Side-chain replacements in an antibody against ribosomal protein uS17

The target is small ribosomal subunit protein uS17 from Anaeromyxobacter sp.

Target sequence: MERGNRKSRIGVVVSNKMAKTVVVKVERRVADPKYGKIVKRAEKYKAHDENNACQIGDKVRIVETRPMSKDKRWRIAETLEKAEV

Starting antibody Fv, with each chain numbered sequentially: VH: EVQLQESGPSLVKPSQTLSLTCSVTGDSVTRGWWSWIRKFPGNKLEYMGYIDSGGDTDYHPSLKSRISITRDTSKNQHYLQLSSVTTEDTATYYCANLFRHYWGEGTLVTVSA VL: DIVLTQSPATLSVTPGDSVSLSCRASQSVESFLHWYQQKSHESPRLLIKYASESVSGIPSRFSGSGSGTDFTLSINSVETEDFGMYFCQQDSYLPATFGGGTKLEIK

Backbone model:
């Protein structure tokens, strides 16, 4: 089965209300095309969490996968930092 | 603290299968992504492949026909098998979790007649 | 695969010199670039993660900079224990890839 290069990203879990699915917020720093300043942009992704192990606030690594459902193309690869609150 | 330790034979004959074990302590092999990397003479590092938390594998295309990575969750170990070895497979082999930056101590495997 | 090109291949210095090691990626890896030191017969030691983040237990003379495609590891006032191999590694795209290394040796 042939795949292109799969992206890996880091974000923070912002929702874990769904079974085996979390929402991860990924921030990026990009130049504002109008003014050239560095600004933050954020995107949210649904990611598969097979063990329902993620908590809101966890810092996680996500990796692109083949679509698991209409909205889920990512998987939790690692929990990098656990939430302290 | 997570620790990884490679084990297996240090000498393998050409055409045979190289088999190595990675023993993991301080974490479960069912959590995260566990990988194999090798370092050739001349200091070139090659990422070989991984086994993920669900047990699925992904291999570097150059090795896909010869490599197998498996695990035994009851022993908390994962394994590398590399078939049909040649002298060009002589290298130091490491098991690792690259996303968390953990490396084993490495084991030298020499392929020689 | 993302190609990481390290330069120079070898860098000969006297202890006390300050040096910079270069790593260039074939396409943007954002900040997903990590630096390792490897001495003979040892496993790689993480020096800098995510381009510029410090790692606990690593001397402050090691620092990293860059983003996108161009990255630099800087060593202020090289010490005798710093001689060895230095690798960059990216994990912005899978499979993860490594640079060819820079050998830091005594002049």
């Amino acid at each position: 089965m042939e795949r292109g290069n799969r992206k890996s990203r880091i974000g923070v879990v912002v929702s874990n209300k769904m079974a085996k699915t979390v929402v991860v917020k990924v921030e990026r720093r990009v130049a504002d095309p109008k003014y050239g300043k560095i600004v933050k942009r954020a995107e949210k992704y649904k990611a598969h969490d097979e063990n329902n192990a993620c908590q809101i606030g966890d810092k996680v690594r996500i990796v692109e996968t083949r679509p698991m459902s209409k909205d889920k193309r990512w998987r939790i690869a690692e929990t990098l930092e656990k939430a302290e609150v | 603290e997570v620790q990884l330790q490679e084990s297996g034979p240090s000498l393998v004959k050409p055409s045979q299968t190289l088999s190595l074990t990675c023993s993991v302590t301080g974490d479960s092999v069912t959590r995260g992504w566990w990988s194999w990397i090798r370092k050739f003479p001349g200091n070139k590092l090659e990422y070989m492949g991984y086994i993920d938390s669900g047990g699925d594998t992904d291999y570097h295309p150059s090795l896909k026909s010869r490599i197998s990575i498996t695990r035994d969750t009851s022993k908390n170990q994962h394994y590398l098998q590399l078939s049909s070895v040649t002298t060009e497979d002589t290298a130091t082999y490491y098991c690792a979790n690259l996303f968390r930056h953990y490396w084993g101590e490495g084991t030298l495997v020499t392929v020689s007649a | 695969d993302i190609v990481l090109t390290q330069s120079p291949a070898t860098l000969s210095v006297t202890p006390g010199d300050s040096v910079s090691l270069s790593c260039r990626a074939s396409q943007s890896v954002e900040s997903f670039l990590h630096w390792y030191q490897q001495k003979s017969h040892e496993s790689p030691r993480l020096l800098i993660k995510y381009a510029s983040e410090s790692v606990s237990g690593i001397p402050s003379r090691f620092s990293g900079s860059g983003s996108g495609t161009d990255f630099t590891l800087s060593i202020n006032s090289v010490e005798t224990e710093d001689f060895g191999m230095y690798f960059c590694q990216q994990d912005s795209y899978l499979p993860a890839t490594f640079g060819g290394g820079t050998k830091l040796e005594i002049k």

All structures and binding outcomes here are computational predictions, and none has been measured.

The first design changes heavy Phe99 to Asn and is predicted to destabilize the complex. In CDR-H3, the phenylalanine lies against target Arg61, Val63, Ala77 and Glu78. Asparagine hydrogen-bonds to Arg61 and touches Glu78 and Leu80, but leaves Val63 and Ala77. The polar bond probably cannot repay that lost nonpolar contact, and the starting antibody remains the working design.

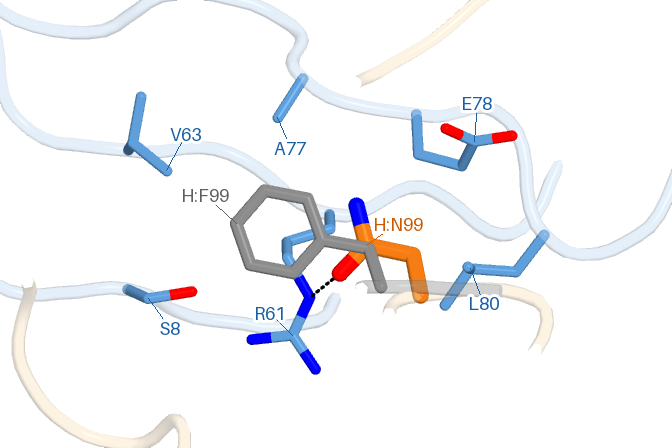
Heavy Phe99 to Asn near target Arg61, Val63, Ala77 and Glu78, with the old side chain gray, the new one orange and target residues blue. In every panel, a dashed line is a polar contact in that particular model; some don't hold up in repeat predictions, and the text doesn't count them.

Changing heavy Ser53 to Gln, in CDR-H2, makes essentially no predicted difference. Serine has no steady contact, while the longer glutamine hydrogen-bonds to the backbone of target Ile76 and Ala77. However, heavy Tyr50 loses its bond to target Arg6, and light Glu30 its salt bridges with target Arg9 and Arg28. These effects may cancel, and serine stays.

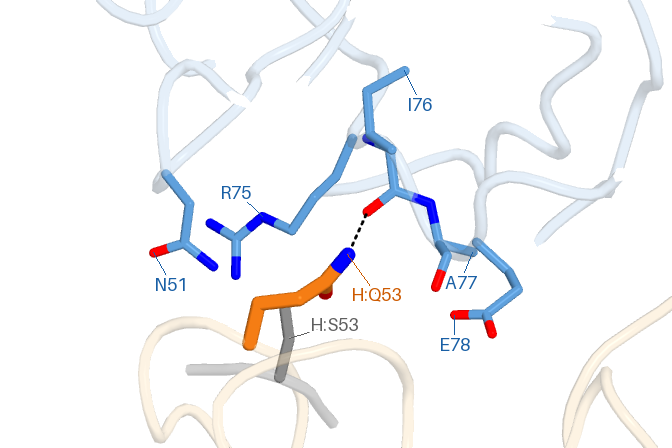
Heavy Ser53 to Gln beside target Ile76 and Ala77.

Combining heavy Asp58 to Trp, Phe99 to Asp and Arg100 to Phe brings a large predicted loss. No reliable bound structure emerges, so only the old contacts can guide us. Heavy Asp58 pairs with target Arg3 and Arg6, which tryptophan cannot do by charge. The other replacements put an acid near target Glu78 and remove a positive neighbor. Any could be responsible, and none is kept.

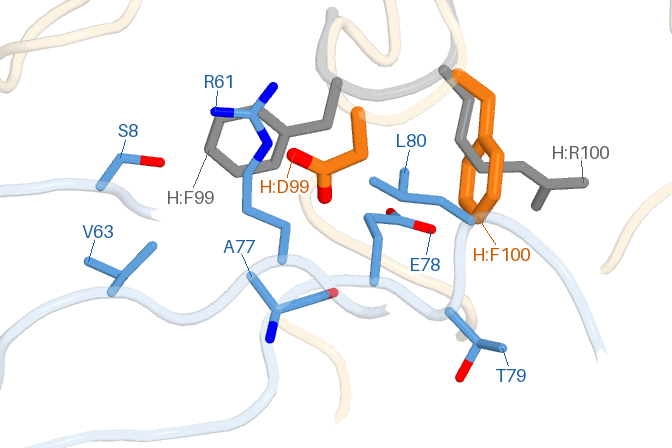
Heavy Phe99 to Asp and Arg100 to Phe, laid onto the earlier pose near target Arg61, Val63 and Glu78.

Heavy Asn97 to Val, heavy Phe99 to Thr and light Phe32 to Asn are together predicted to be very harmful. Valine cannot reproduce the asparagine's hydrogen bond to target Glu78. Both rings also disappear, including the CDR-L1 ring covering target Arg9, Ile10 and Arg61. The resulting pose is uncertain, and the working design stands.

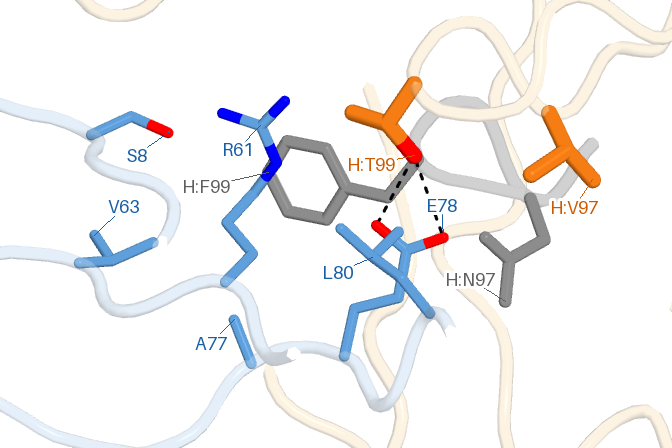
Heavy Phe99 to Thr and Asn97 to Val near target Arg61, Val63 and Glu78.

Light Pro95 to Gly is predicted to destabilize the complex severely. The proline only grazes target Asn5, so contacts do not explain this, and the variant has no dependable pose. Flexible glycine may loosen CDR-L3, where light Ser92 and Leu94 bond backbone to backbone with target Ser8 and Arg6. Proline is retained.

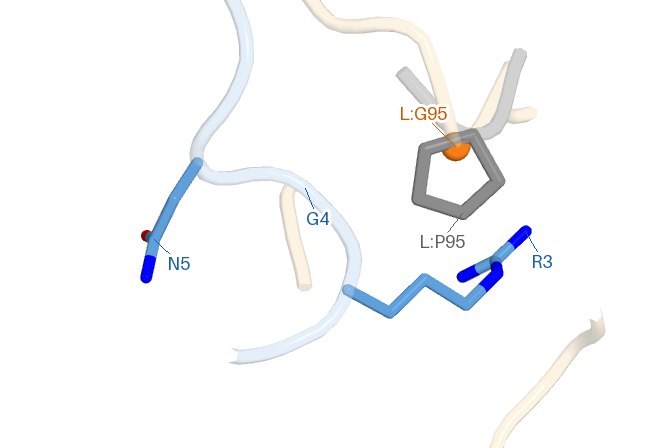
Light Pro95 to Gly beside target Arg3, Gly4 and Asn5.

A large predicted loss follows from light Asp91 to Asn, which leaves the binding pose unresolved. This CDR-L3 aspartate forms a salt bridge with target Arg61, and its backbone bonds to target Ser8 and Arg61. Asparagine has nearly the same shape but is neutral, suggesting that the charge matters. Aspartate stays.

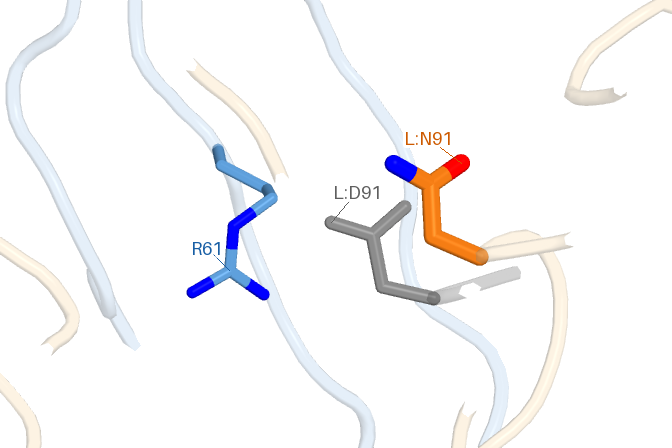
Light Asp91 to Asn facing target Arg61.

The design with heavy Asn97 to Asp, heavy Arg100 to Gly and light Ser92 to Ala is predicted to be much less stable. Aspartate could repel target Glu78, glycine removes the arginine resting against it, and alanine lacks the hydroxyl that bonds to target Arg9. These explanations remain tentative without a credible pose, and all three replacements are dropped.

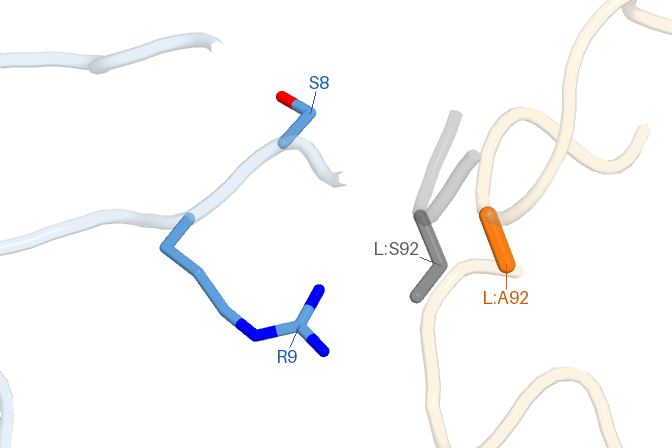
Light Ser92 to Ala, laid onto the earlier pose beside target Ser8 and Arg9.

Heavy Gly32 to Ser with heavy Ser53 to Leu is predicted to stabilize the complex. In CDR-H1, glycine merely brushes target Ala77 and Glu78, whereas serine hydrogen-bonds to Glu78. Leucine adds nonpolar contact with Ala77. Nearby, the heavy Thr30 backbone bonds to target Asn51 and heavy Trp33 meets target Arg75. The new contacts apparently outweigh some costs: heavy Asp27 approaches the like-charged Glu78, Trp33 loses its backbone bond to Glu78, and light Glu30 releases target Arg28. Both replacements enter the working design, though their contributions cannot be separated.

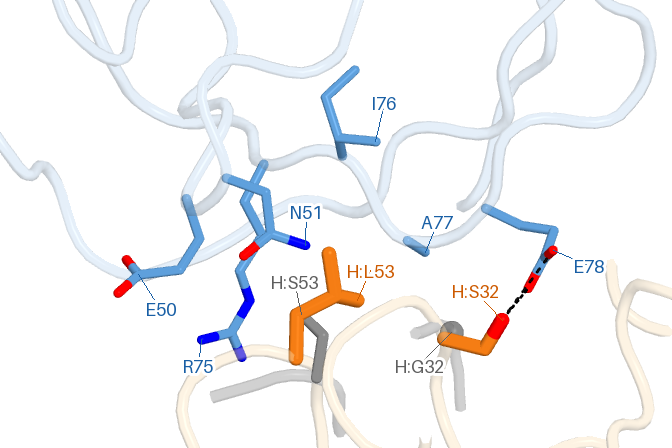
Heavy Ser53 to Leu and Gly32 to Ser near target Asn51, Ala77 and Glu78.

Heavy Gly54 to Tyr and Tyr59 to Leu, both in CDR-H2, give a predicted loss. The new tyrosine lies against target Glu50 and Arg75, where glycine hardly reaches Glu50. Position 59 has no steady contact either way. Light Glu30 regains target Arg28, but heavy Thr30, Trp33 and Asn97 lose contacts with target Asn51, Arg75 and Glu78, respectively. The added ring may displace its neighbors, and the pair is set aside.

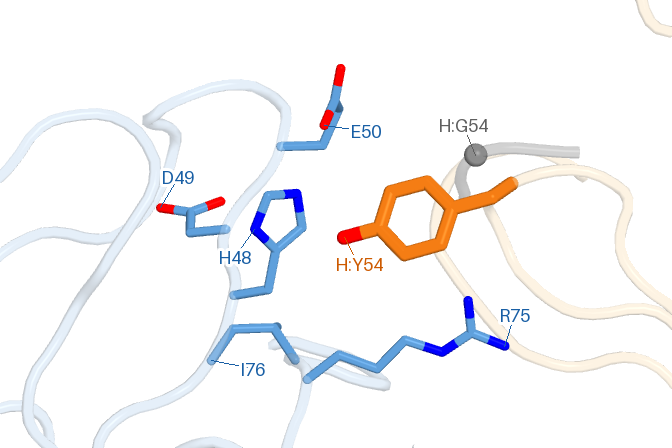
Heavy Gly54 to Tyr near target Glu50 and Arg75.

Replacing light Glu30 with Met and light Phe32 with Thr is predicted to be harmful. Methionine touches target Arg9 but cannot keep the salt bridge, and threonine gives up the ring's contacts with target Arg9, Ile10 and Arg61. Light Ser92 also loses its side-chain bond to Arg9, and heavy Asn97 its bond to target Glu78. This basic patch seems to favor an acid and a broad ring, so both remain.

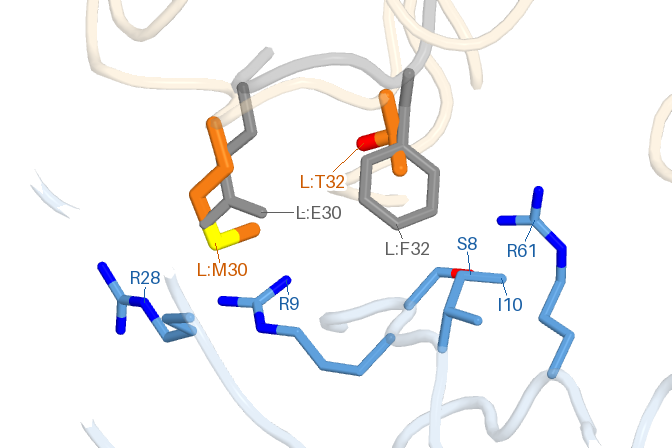
Light Phe32 to Thr and Glu30 to Met near target Arg9, Ile10, Arg28 and Arg61.

Heavy Phe99 to Leu, heavy Arg100 to Ser and light Tyr93 to Arg produce a steep predicted loss, with no trustworthy pose. In the working design, heavy Arg100 forms a salt bridge with target Glu78 and bonds to the target Thr79 backbone, probably beyond serine's reach. Leucine offers less surface than phenylalanine, and light Arg93 would bring positive charge to where tyrosine meets target Asn5 and Lys7. None is carried forward.

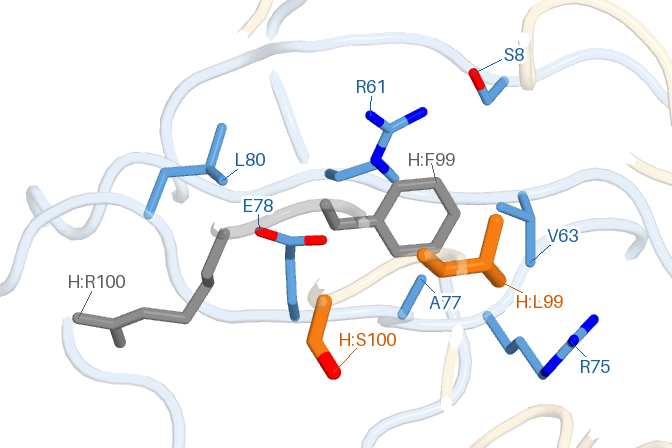
Heavy Phe99 to Leu and Arg100 to Ser near target Arg61, Val63 and Glu78.

Pairing heavy Phe99 to Glu with light Ser92 to Thr is predicted to destabilize the complex greatly. Glutamate would place a charge by target Val63 and Glu78, while branched threonine might crowd the bonds to target Ser8 and Arg9. The pose is too uncertain to distinguish these possibilities, and the working design is unchanged.

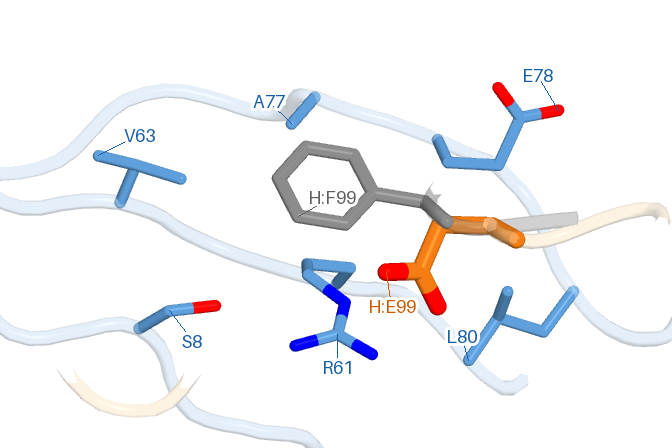
Heavy Phe99 to Glu, laid onto the earlier pose near target Arg61, Val63 and Glu78.

Light Phe32 to Tyr yields a predicted gain. The ring still covers target Arg9, Ile10 and Arg61, and its new hydroxyl bonds to the Ile10 backbone. Adding a bond while preserving the packing likely explains the result, even though light Asp91 loses its backbone bond to target Ser8. Tyrosine joins the working design.

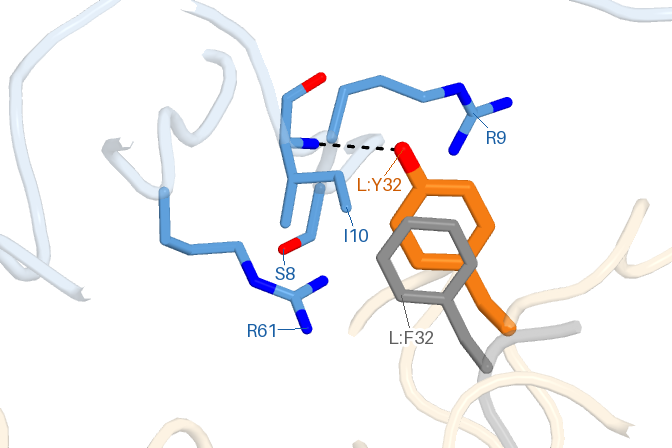
Light Phe32 to Tyr against target Arg9, Ile10 and Arg61.

Heavy Ser32 to Phe, heavy Asp52 to Thr and light Tyr32 to Arg are predicted to be strongly harmful. Phenylalanine cannot keep serine's bond to target Glu78, and threonine cannot keep aspartate's salt bridge with target Arg75. The new arginine could repel target Arg9 and Arg61. No convincing pose is available to apportion the loss, and all are discarded.

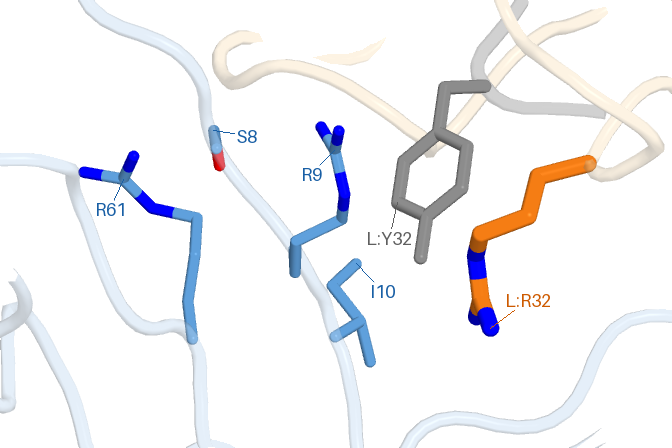
Light Tyr32 to Arg near target Arg9, Ile10 and Arg61.

Heavy Trp33 to Phe, heavy Asp56 to Tyr and light Leu94 to Phe are together predicted to be helpful. Where aspartate scarcely touches target Arg75, heavy Tyr56 hydrogen-bonds to target His48 and Glu50 and lies against them, Met68 and Arg75. Heavy Phe33 leaves target Val63, keeps Ala77, and gains packing and a backbone bond with Glu78. Light Phe94 keeps its backbone bond to target Arg6 and rests on that residue instead of Val63.

Nearby, heavy Asp52 meets target Ala77, and the heavy Leu53 backbone bonds to target Asn51 and Ala77. Heavy Asp27 moves away from target Glu78, while heavy Thr30 and Tyr50 lose their bonds to target Asn51 and Arg6. The broader contact plausibly explains the gain, but no single replacement can be credited. All three are kept.

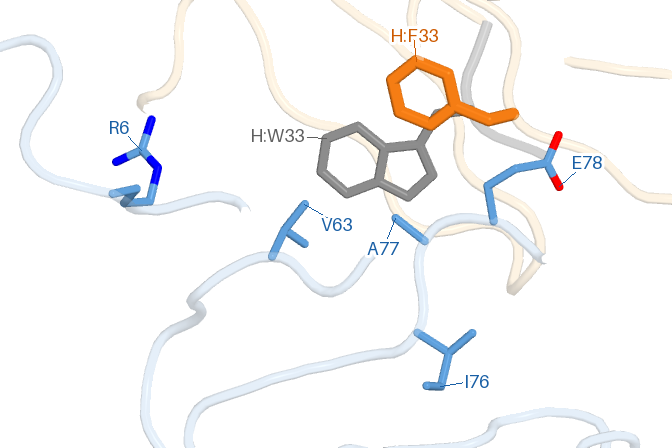
Heavy Trp33 to Phe near target Val63, Ala77 and Glu78.

This design is the best overall, with a confidently modelled interface and far better predicted binding than the start. It carries heavy Ser32, Phe33, Leu53 and Tyr56, and light Tyr32 and Phe94.

Final sequences: VH: EVQLQESGPSLVKPSQTLSLTCSVTGDSVTRSFWSWIRKFPGNKLEYMGYIDLGGYTDYHPSLKSRISITRDTSKNQHYLQLSSVTTEDTATYYCANLFRHYWGEGTLVTVSA VL: DIVLTQSPATLSVTPGDSVSLSCRASQSVESYLHWYQQKSHESPRLLIKYASESVSGIPSRFSGSGSGTDFTLSINSVETEDFGMYFCQQDSYFPATFGGGTKLEIK

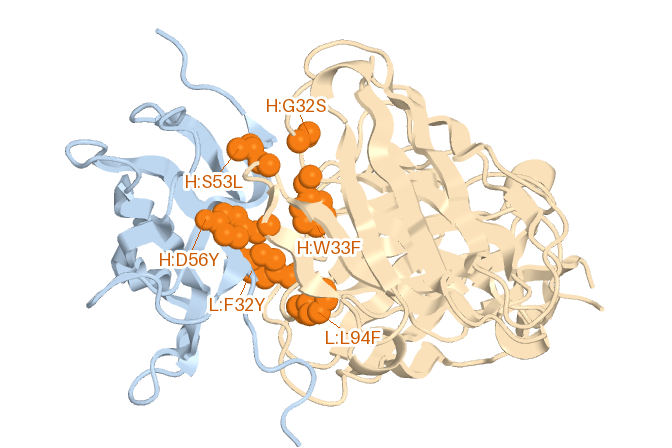
The final complex, with the target pale blue, the antibody pale orange and side chains that differ from the start as orange spheres.

The predictions favor acids facing this target's arginines: light Asp91 at Arg61 most clearly, with light Glu30 at Arg9 and Arg28, heavy Asp52 at Arg75 and heavy Asp58 at Arg6. Target Glu78 suits hydrogen-bond donors such as heavy Ser32 and Asn97, with heavy Arg100 alongside.

Rings are favored at heavy 99, over target Arg61 and Val63, and at light 32, where tyrosine also reaches the target Ile10 backbone. Heavy Phe33, Leu53 and Tyr56 and light Phe94 extend the packing, though they are supported only in combinations. Light Ser92 and Phe94 supply backbone bonds to target Ser8 and Arg6, probably helped by light Pro95.

The predictions argue against neutralizing light Asp91, putting glycine at light 95, swapping the rings at heavy 99 or light 32 for small polar or charged side chains, and adding contacts at the expense of existing ones.